The target is a 14 kDa phosphohistidine phosphatase-like protein from Bilateria, possibly a single domain of it.

Target sequence: MNFRALLLVDVVFRSAVAVKFNSLPASVFGLPQLCNKPVLAKSTPRRWATSMSDDQKLAAVPEVDIDDNGRFKYILIEVHTDSGNSKHVVRGYGWAGFHADVYDKVVPGIEALGLDCECKGGGRIEHHQEEKKLLVYGYSIGYGKADHSITVDLLKRKYPDYESITFTNEGY

Starting minibinder sequence: QSLSMEEISAKIAQIVSKISRQDFEDYLEGKMSLEELKEKHPFLSEELNEEDEDYLKELAYLAQ

In silico complex, binder last:
Amino acid sequence: MNFRALLLVDVVFRSAVAVKFNSLPASVFGLPQLCNKPVLAKSTPRRWATSMSDDQKLAAVPEVDIDDNGRFKYILIEVHTDSGNSKHVVRGYGWAGFHADVYDKVVPGIEALGLDCECKGGGRIEHHQEEKKLLVYGYSIGYGKADHSITVDLLKRKYPDYESITFTNEGY
Amino acid sequence: QSLSMEEISAKIAQIVSKISRQDFEDYLEGKMSLEELKEKHPFLSEELNEEDEDYLKELAYLAQ
Repeated sequence: MNFRALLLVDVVFRSAVAVKFNSLPASVFGLPQLCNKPVLAKSTPRRWATSMSDDQKLAAVPEVDIDDNGRFKYILIEVHTDSGNSKHVVRGYGWAGFHADVYDKVVPGIEALGLDCECKGGGRIEHHQEEKKLLVYGYSIGYGKADHSITVDLLKRKYPDYESITFTNEGY
Repeated sequence: QSLSMEEISAKIAQIVSKISRQDFEDYLEGKMSLEELKEKHPFLSEELNEEDEDYLKELAYLAQ
């Protein structure tokens, strides 16, 4: 049994004991991020791949790219420049079986601009374009729960005409 | 009925506590698939919904 599997088994069985005895502290669910994909793991040298300024690099990354319809996994990514400027972006697609699939797909293009990515958590988005509705909810086991209020703020910027853009911290 | 993150984790833990620890460890390590686990423990098919199975698949992904 590898260390990550042992950690997950211990968390699962502690949760079962706590339900039985109604005594589990809330901090048990604040698991360390267990994804094998390091968020800032590349302590790499300077990025010299582009002639763009840091502000131009950030502007080249759309704030929101999500499927038009469906119930799909999403992640909230914080994109960092070398100068320390950053922004959040939202990505979510119905083809993604795991939250890490979203990260793996989108991050290479962002990193090619000389930017660094940090996954700030995930969840699901339910998008009904015809009804102009978006619901953000749930969490990623590996990346954690995103701050869905940030996600909703970004969605409202892209979809200012929508009837309903809301979130809940419940669900998976 | 919508469940909190803590409630979903606790639901999964309670269901999984009904199987041997070795079988769950084998599942997390990829030695046993979710379908094989469900064949060995048929009650899982009755108690796990689609989101519960997705949760379990993500746990195995993270463990490996």

All structures and binding effects here are computational predictions, not experimental measurements.

Variant 1 substitutes M to F at position 5 and Y to K at position 61, and the starting design is predicted to remain the better binder. The substitutions lie in the binder's first and last helices. Neither design can be placed reliably on the target, so contacts offer no explanation.

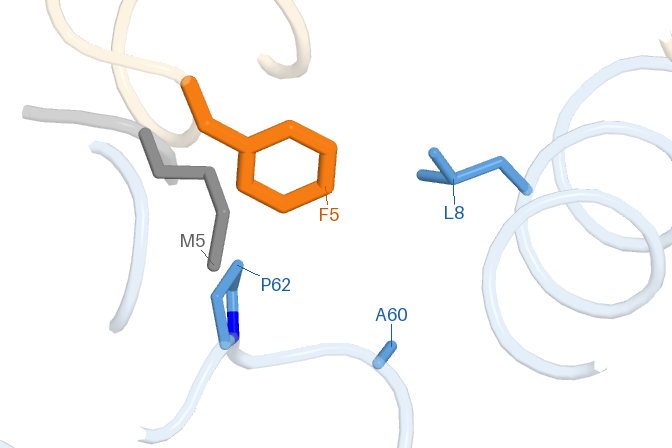
M to F at position 5 near target L8, A60 and P62, with the old side chain gray, the new one orange and target residues blue. In every panel, a dashed line is a polar contact in that particular model; the text goes by what most predictions agree on, which may be fewer bonds.

After A to W at position 10 and D to M at position 54, variant 2 shows a loss in predicted affinity. Both substitutions add hydrophobic bulk, and the second removes a negative charge from the last helix. The binding mode remains uncertain, as does the cause.

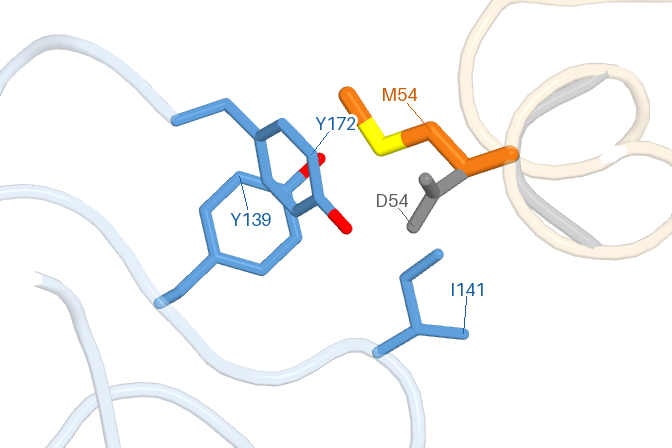
D to M at position 54, with target Y139, I141 and Y172.

With A to M at position 13 and R to T at position 21, predicted binding improves in variant 3, and a defined complex emerges. Binder M13, in the first helix, rests against helical target V9, while binder T21, in the second helix, makes no lasting contact. Methionine plausibly reaches a nonpolar surface that alanine cannot, though either substitution may contribute. This becomes the running best.

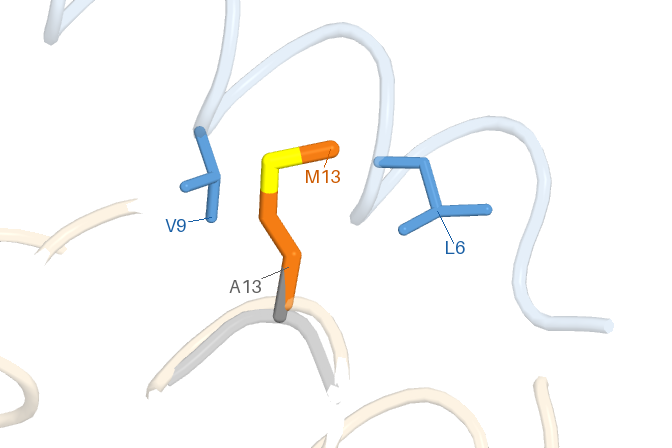
A to M at position 13, with target L6 and V9.

Variant 4 substitutes S to D at position 9, E to A at 25, E to K at 50 and E to K at 58, and the running best is predicted to bind far better. In the running best, binder E50 and E58 form salt bridges with target R71 and K73, and binder S9 lies against target F13. The variant has no dependable binding mode, perhaps because its lysines face like charges and its aspartate meets an aromatic ring.

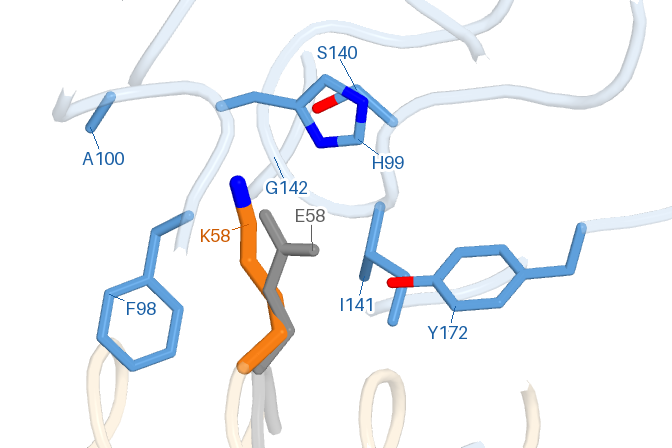
E to K at position 58, with target F98, H99, A100, I141 and Y172.

After L to Y at position 3 and M to L at position 5, variant 5 shows a large loss in predicted affinity. Binder L3, in the N-terminal loop, had a backbone hydrogen bond to target G171, and binder M5 lay against target Y139. The complex becomes uncertain. Branched leucine may fit less well than flexible methionine, but its effect is not isolated.

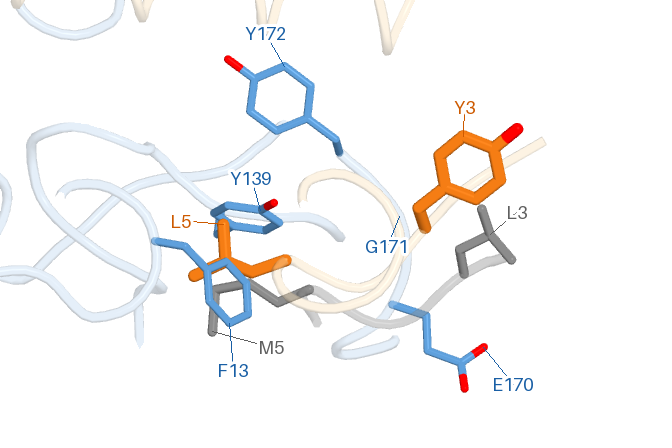
M to L at position 5 and L to Y at position 3, with target F13, Y139 and G171.

With Q to K at position 1 and Y to F at position 55, predicted binding suffers greatly in variant 6, which cannot be placed reliably. Binder Q1 only grazed target E170, while binder Y55, in the last helix, nestled against target Y139, I141 and Y172. Phenylalanine keeps the ring and loses only the hydroxyl, so these contacts do not explain the drop.

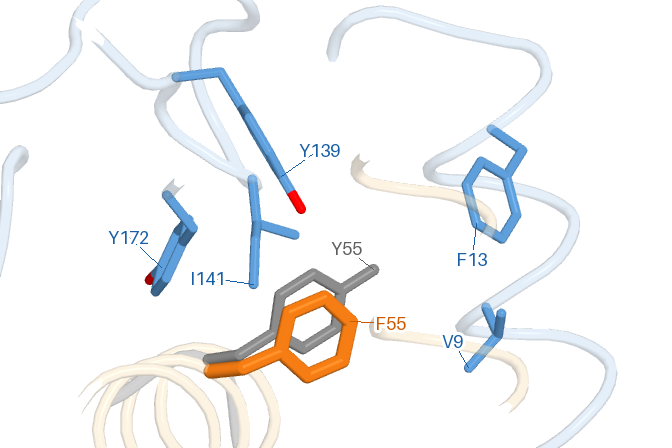
Y to F at position 55, with target F13, Y139, I141 and Y172.

Variant 7 substitutes L to E at position 3, L to D at 28, E to Q at 51 and L to A at 62, and the running best is expected to remain the better binder. Binder L28 had touched target A5, binder L62 had covered target I141 and G142, and binder E51 had paired with target R71. Giving up nonpolar surface and a salt bridge together may explain why no clear complex remains.

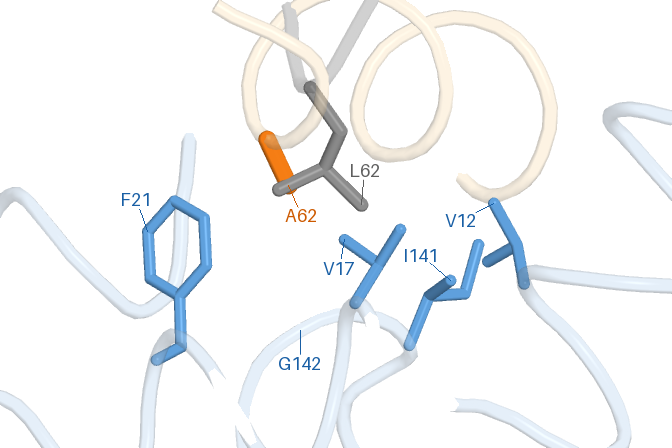
L to A at position 62, with target V12, I141 and G142.

After E to L at position 6 and E to L at position 51, variant 8 shows a large loss in predicted affinity and an unresolved binding mode. Binder E6 had no regular partner, whereas binder E51 met target R71 and Y172. Leucine cannot keep that salt bridge, and removing two acids may also weaken attraction to the target's basic residues.

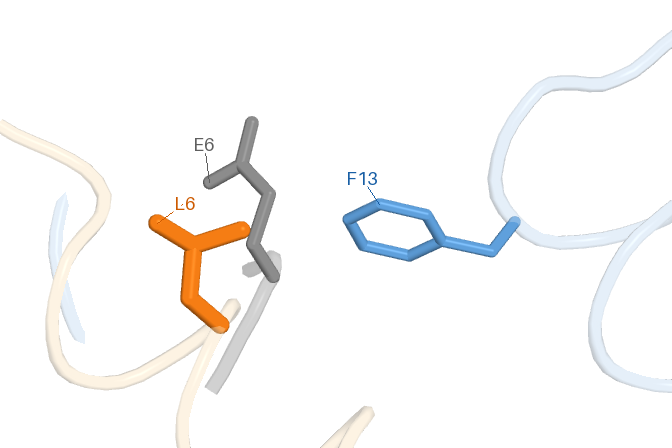
E to L at position 6, with target F13.

With S to Y at position 17 and L to M at position 62, predicted binding suffers greatly in variant 9. Binder S17 made no persistent contact, and binder L62 sat against target I141 and G142. Tyrosine may crowd the first helix's binding face, but the new complex is too uncertain to tell.

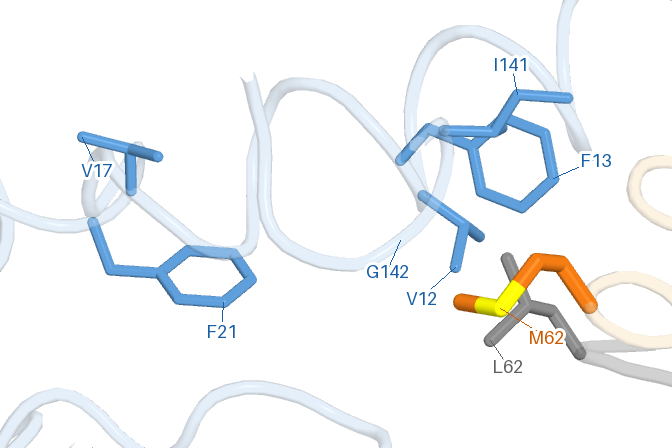
L to M at position 62, with target V12, I141 and G142.

Variant 10 substitutes M to W at position 5, M to Y at 13, Y to L at 61 and L to Y at 62, and the running best is predicted to bind far better. All the original residues touched the target, with binder Y61 against target F98 and A100. No reliable complex remains, possibly because the larger rings at positions 5, 13 and 62 overfill the interface.

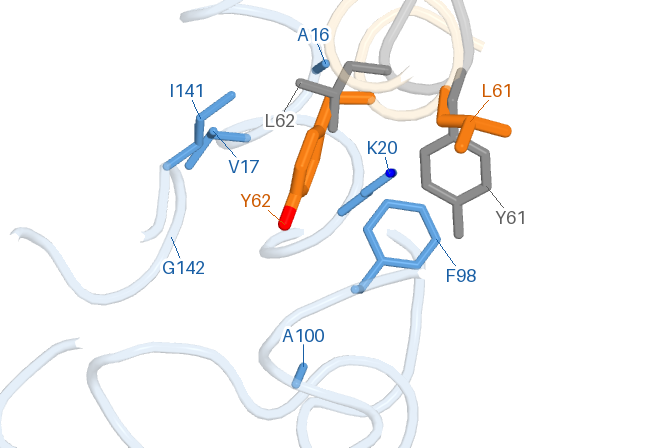
L to Y at position 62 and Y to L at position 61, with target F98, A100, I141 and G142.

After Y to H at position 61 and A to I at position 63, variant 11 shows a gain in predicted affinity. Binder H61 keeps a ring against target F98 but leaves A100. Binder I63 packs against target L8, which alanine only brushed, a plausible hydrophobic benefit. The binder also shifts: its D54 gains a hydrogen bond to target Y172, its E58 trades one to Y172 for one to the target H99 backbone, and its L28 leaves target A5. Both substitutions enter the running best.

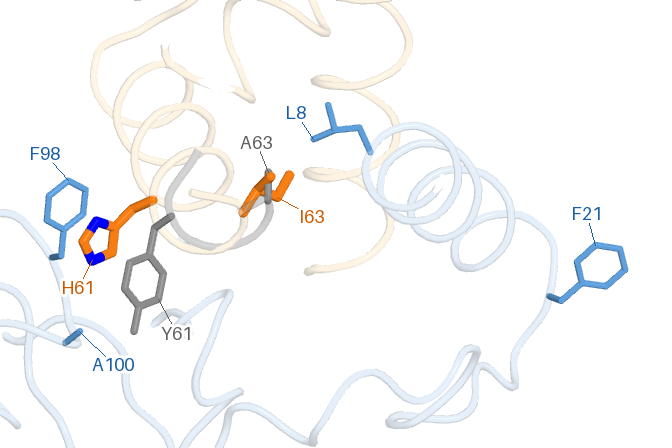
Y to H at position 61 and A to I at position 63, with target L8, F98 and A100.

With L to F at position 3 and H to L at position 61, predicted binding suffers greatly in variant 12, and its placement becomes uncertain. Binder L3 bonded to target G171 through its backbone, which phenylalanine could also do. Losing the binder's ring beside target F98 is a possible cause, although the substitutions are not separated.

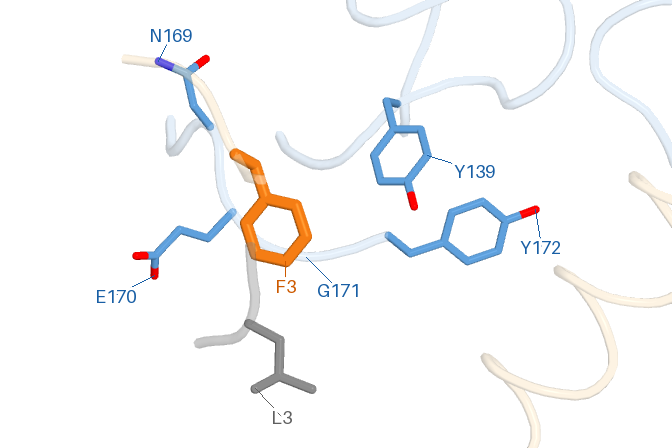
L to F at position 3, with target Y139, G171 and Y172.

Variant 13 substitutes S to N at position 2, I to R at 8, Y to I at 55 and L to A at 62, and is predicted to outperform the running best. The binder shifts: its R8 meets target F13, where its I8 had met G171 and Y172. Binder I55 exchanges target Y139 for F13 while keeping I141 and Y172. Binder M5 also reaches target F13 and V17, so better coverage of F13 may outweigh the lost backbone bond to target G171. Binder N2 has no stable partner, and binder A62 only skims target G142. All four substitutions carry forward, including the alanine that variant 7 also had.

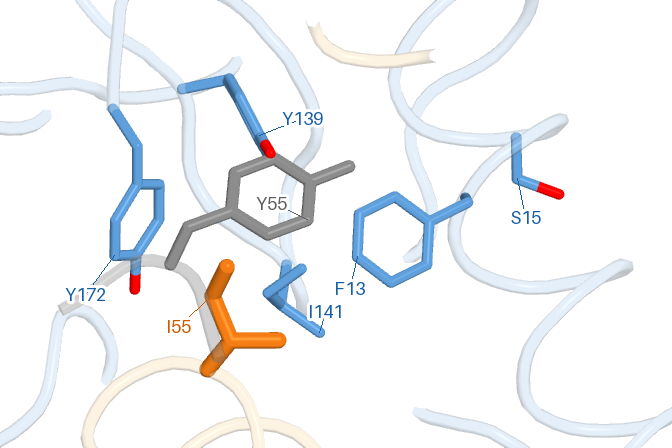
Y to I at position 55, with target F13, Y139, I141 and Y172.

After V to I at position 16, E to Y at 51, E to S at 58 and H to L at 61, variant 14 shows a large loss in predicted affinity and no settled placement. Binder E58 had formed a salt bridge with target K73 and hydrogen bonds with target H99. Serine lacks its charge and reach, a likely cost, but the binder's contacts with target L6, Y172 and F98 are also at stake.

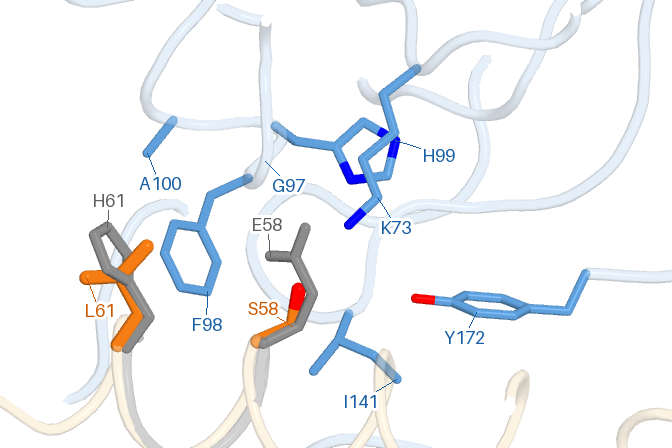
E to S at position 58 and H to L at position 61, with target K73, F98 and H99.

With Q to D at position 1, L to I at 3, V to L at 16 and E to Q at 51, predicted binding is essentially unaffected in variant 15. Binder Q51 lies against target Y172 as glutamate did, suggesting that charge is now dispensable here. Binder L16 touches target L6 more lightly than valine, while binder T21 gains a hydrogen bond to the target N2 backbone. Positions 1 and 3 remain peripheral. The running best is retained.

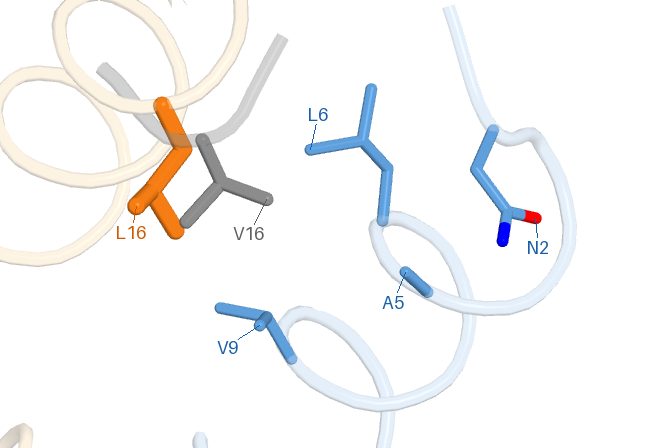
V to L at position 16, with target A5, L6 and V9.

Variant 16 substitutes M to F at position 13 and V to M at position 16, and the running best is predicted to remain the better binder. Binder F13 keeps target L6 and V9 but loses D10, and binder M16 loses valine's contact with target L6. The binder shifts, and its M5 and R8 leave target F13, suggesting that the bulkier pair unseats the first helix.

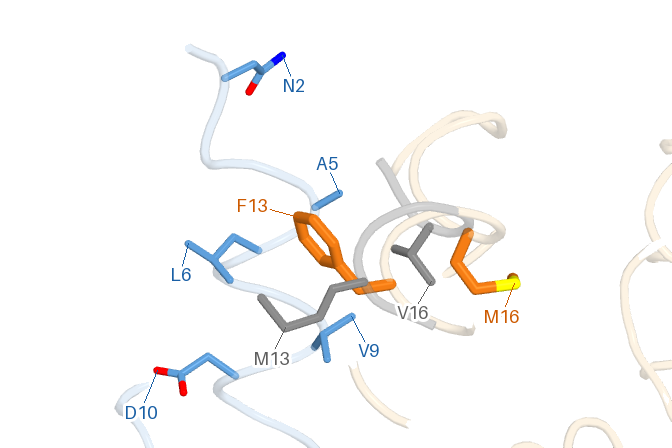
M to F at position 13 and V to M at position 16, with target L6, V9 and D10.

After M to V at position 13, T to R at 21, K to Q at 57 and I to A at 63, variant 17 shows a loss in predicted affinity. Binder V13 reaches only target V9, binder A63 loses target L8, and binder R21 trades target N2 for a glancing touch on target M1. Position 57 still just brushes target F98. Binder M5 and R8 again leave target F13, so reduced nonpolar packing is a reasonable explanation.

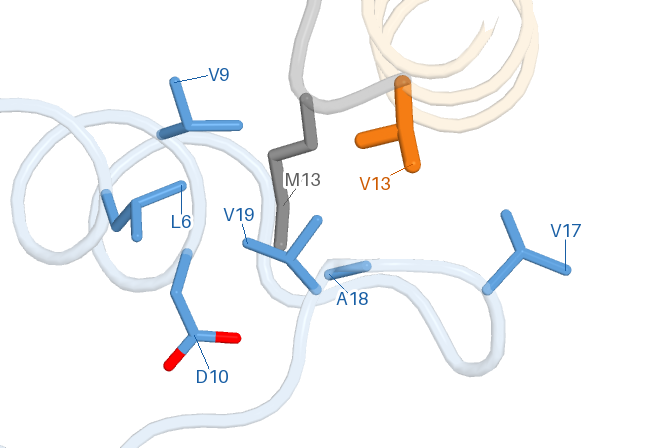
M to V at position 13, with target L6, V9 and D10.

With Q to L at position 1, M to F at 5, R to Y at 8 and D to A at 54, predicted binding suffers greatly in variant 18, leaving no trustworthy complex. Binder D54 had bridged target K73 and R124 and hydrogen-bonded to target Y172, none of which alanine can do. The new rings may also crowd target F13, where binder M5 and R8 sat.

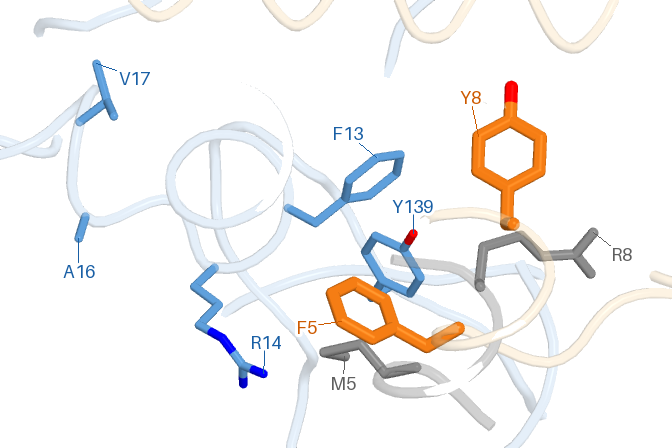
M to F at position 5 and R to Y at position 8, with target F13, A16, V17 and Y139.

Variant 19 substitutes M to L at position 13, F to V at 24, E to D at 25 and D to N at 54, and the running best is predicted to bind far better. Asparagine keeps the size of binder D54 but not the charge that paired with target K73 and R124. The other substitutions may loosen binder E25's salt bridge to target R4 and the packing of binder M13 and F24 around target V9. The complex is too uncertain to apportion the loss.

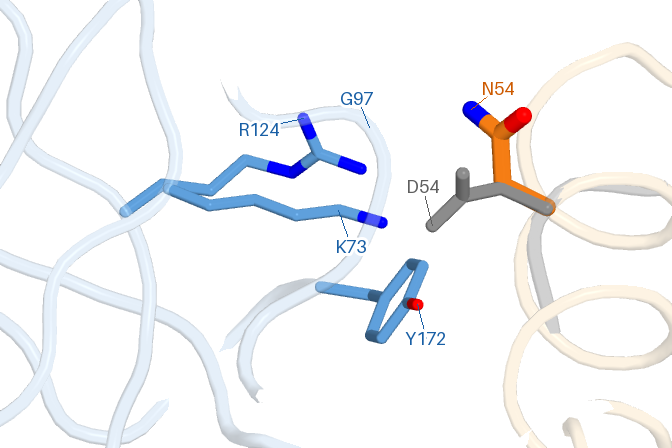
D to N at position 54, with target K73, R124 and Y172.

The best design overall is variant 13, which also carries the substitutions of variants 3 and 11. It has a well-defined modelled interface and is predicted to bind far better than the starting design.

Final sequence: QNLSMEERSAKIMQIVSKISTQDFEDYLEGKMSLEELKEKHPFLSEELNEEDEDILKELAHAIQ

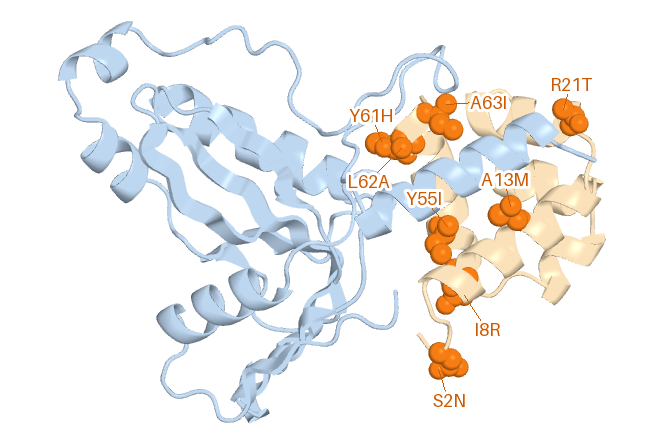
The whole final complex, with the target pale blue, the binder pale orange and the side chains that differ from the start as orange spheres.

For this target, the predictions favor nonpolar coverage of its N-terminal helical surface. Binder M5, R8, S9 and I55 surround target F13, while binder I12, M13, V16 and F24 cover target L6 and V9. Flexible methionine is favored at positions 5 and 13, and sizeable aliphatic side chains at 55, 59 and 63 meet target I141, V12 and L8. At position 61, the predictions favor a ring, such as histidine, against target F98.

They also favor acids facing the target's basic residues: binder D54 with K73 and R124, binder E58 with K73, and binder E25 with R4. Their preferences point away from neutralizing or reversing the charges at 54 and 58, from aromatic bulk at 5 and 13, and from leucine at 61. Because every variant combines substitutions, each of these preferences remains an inference.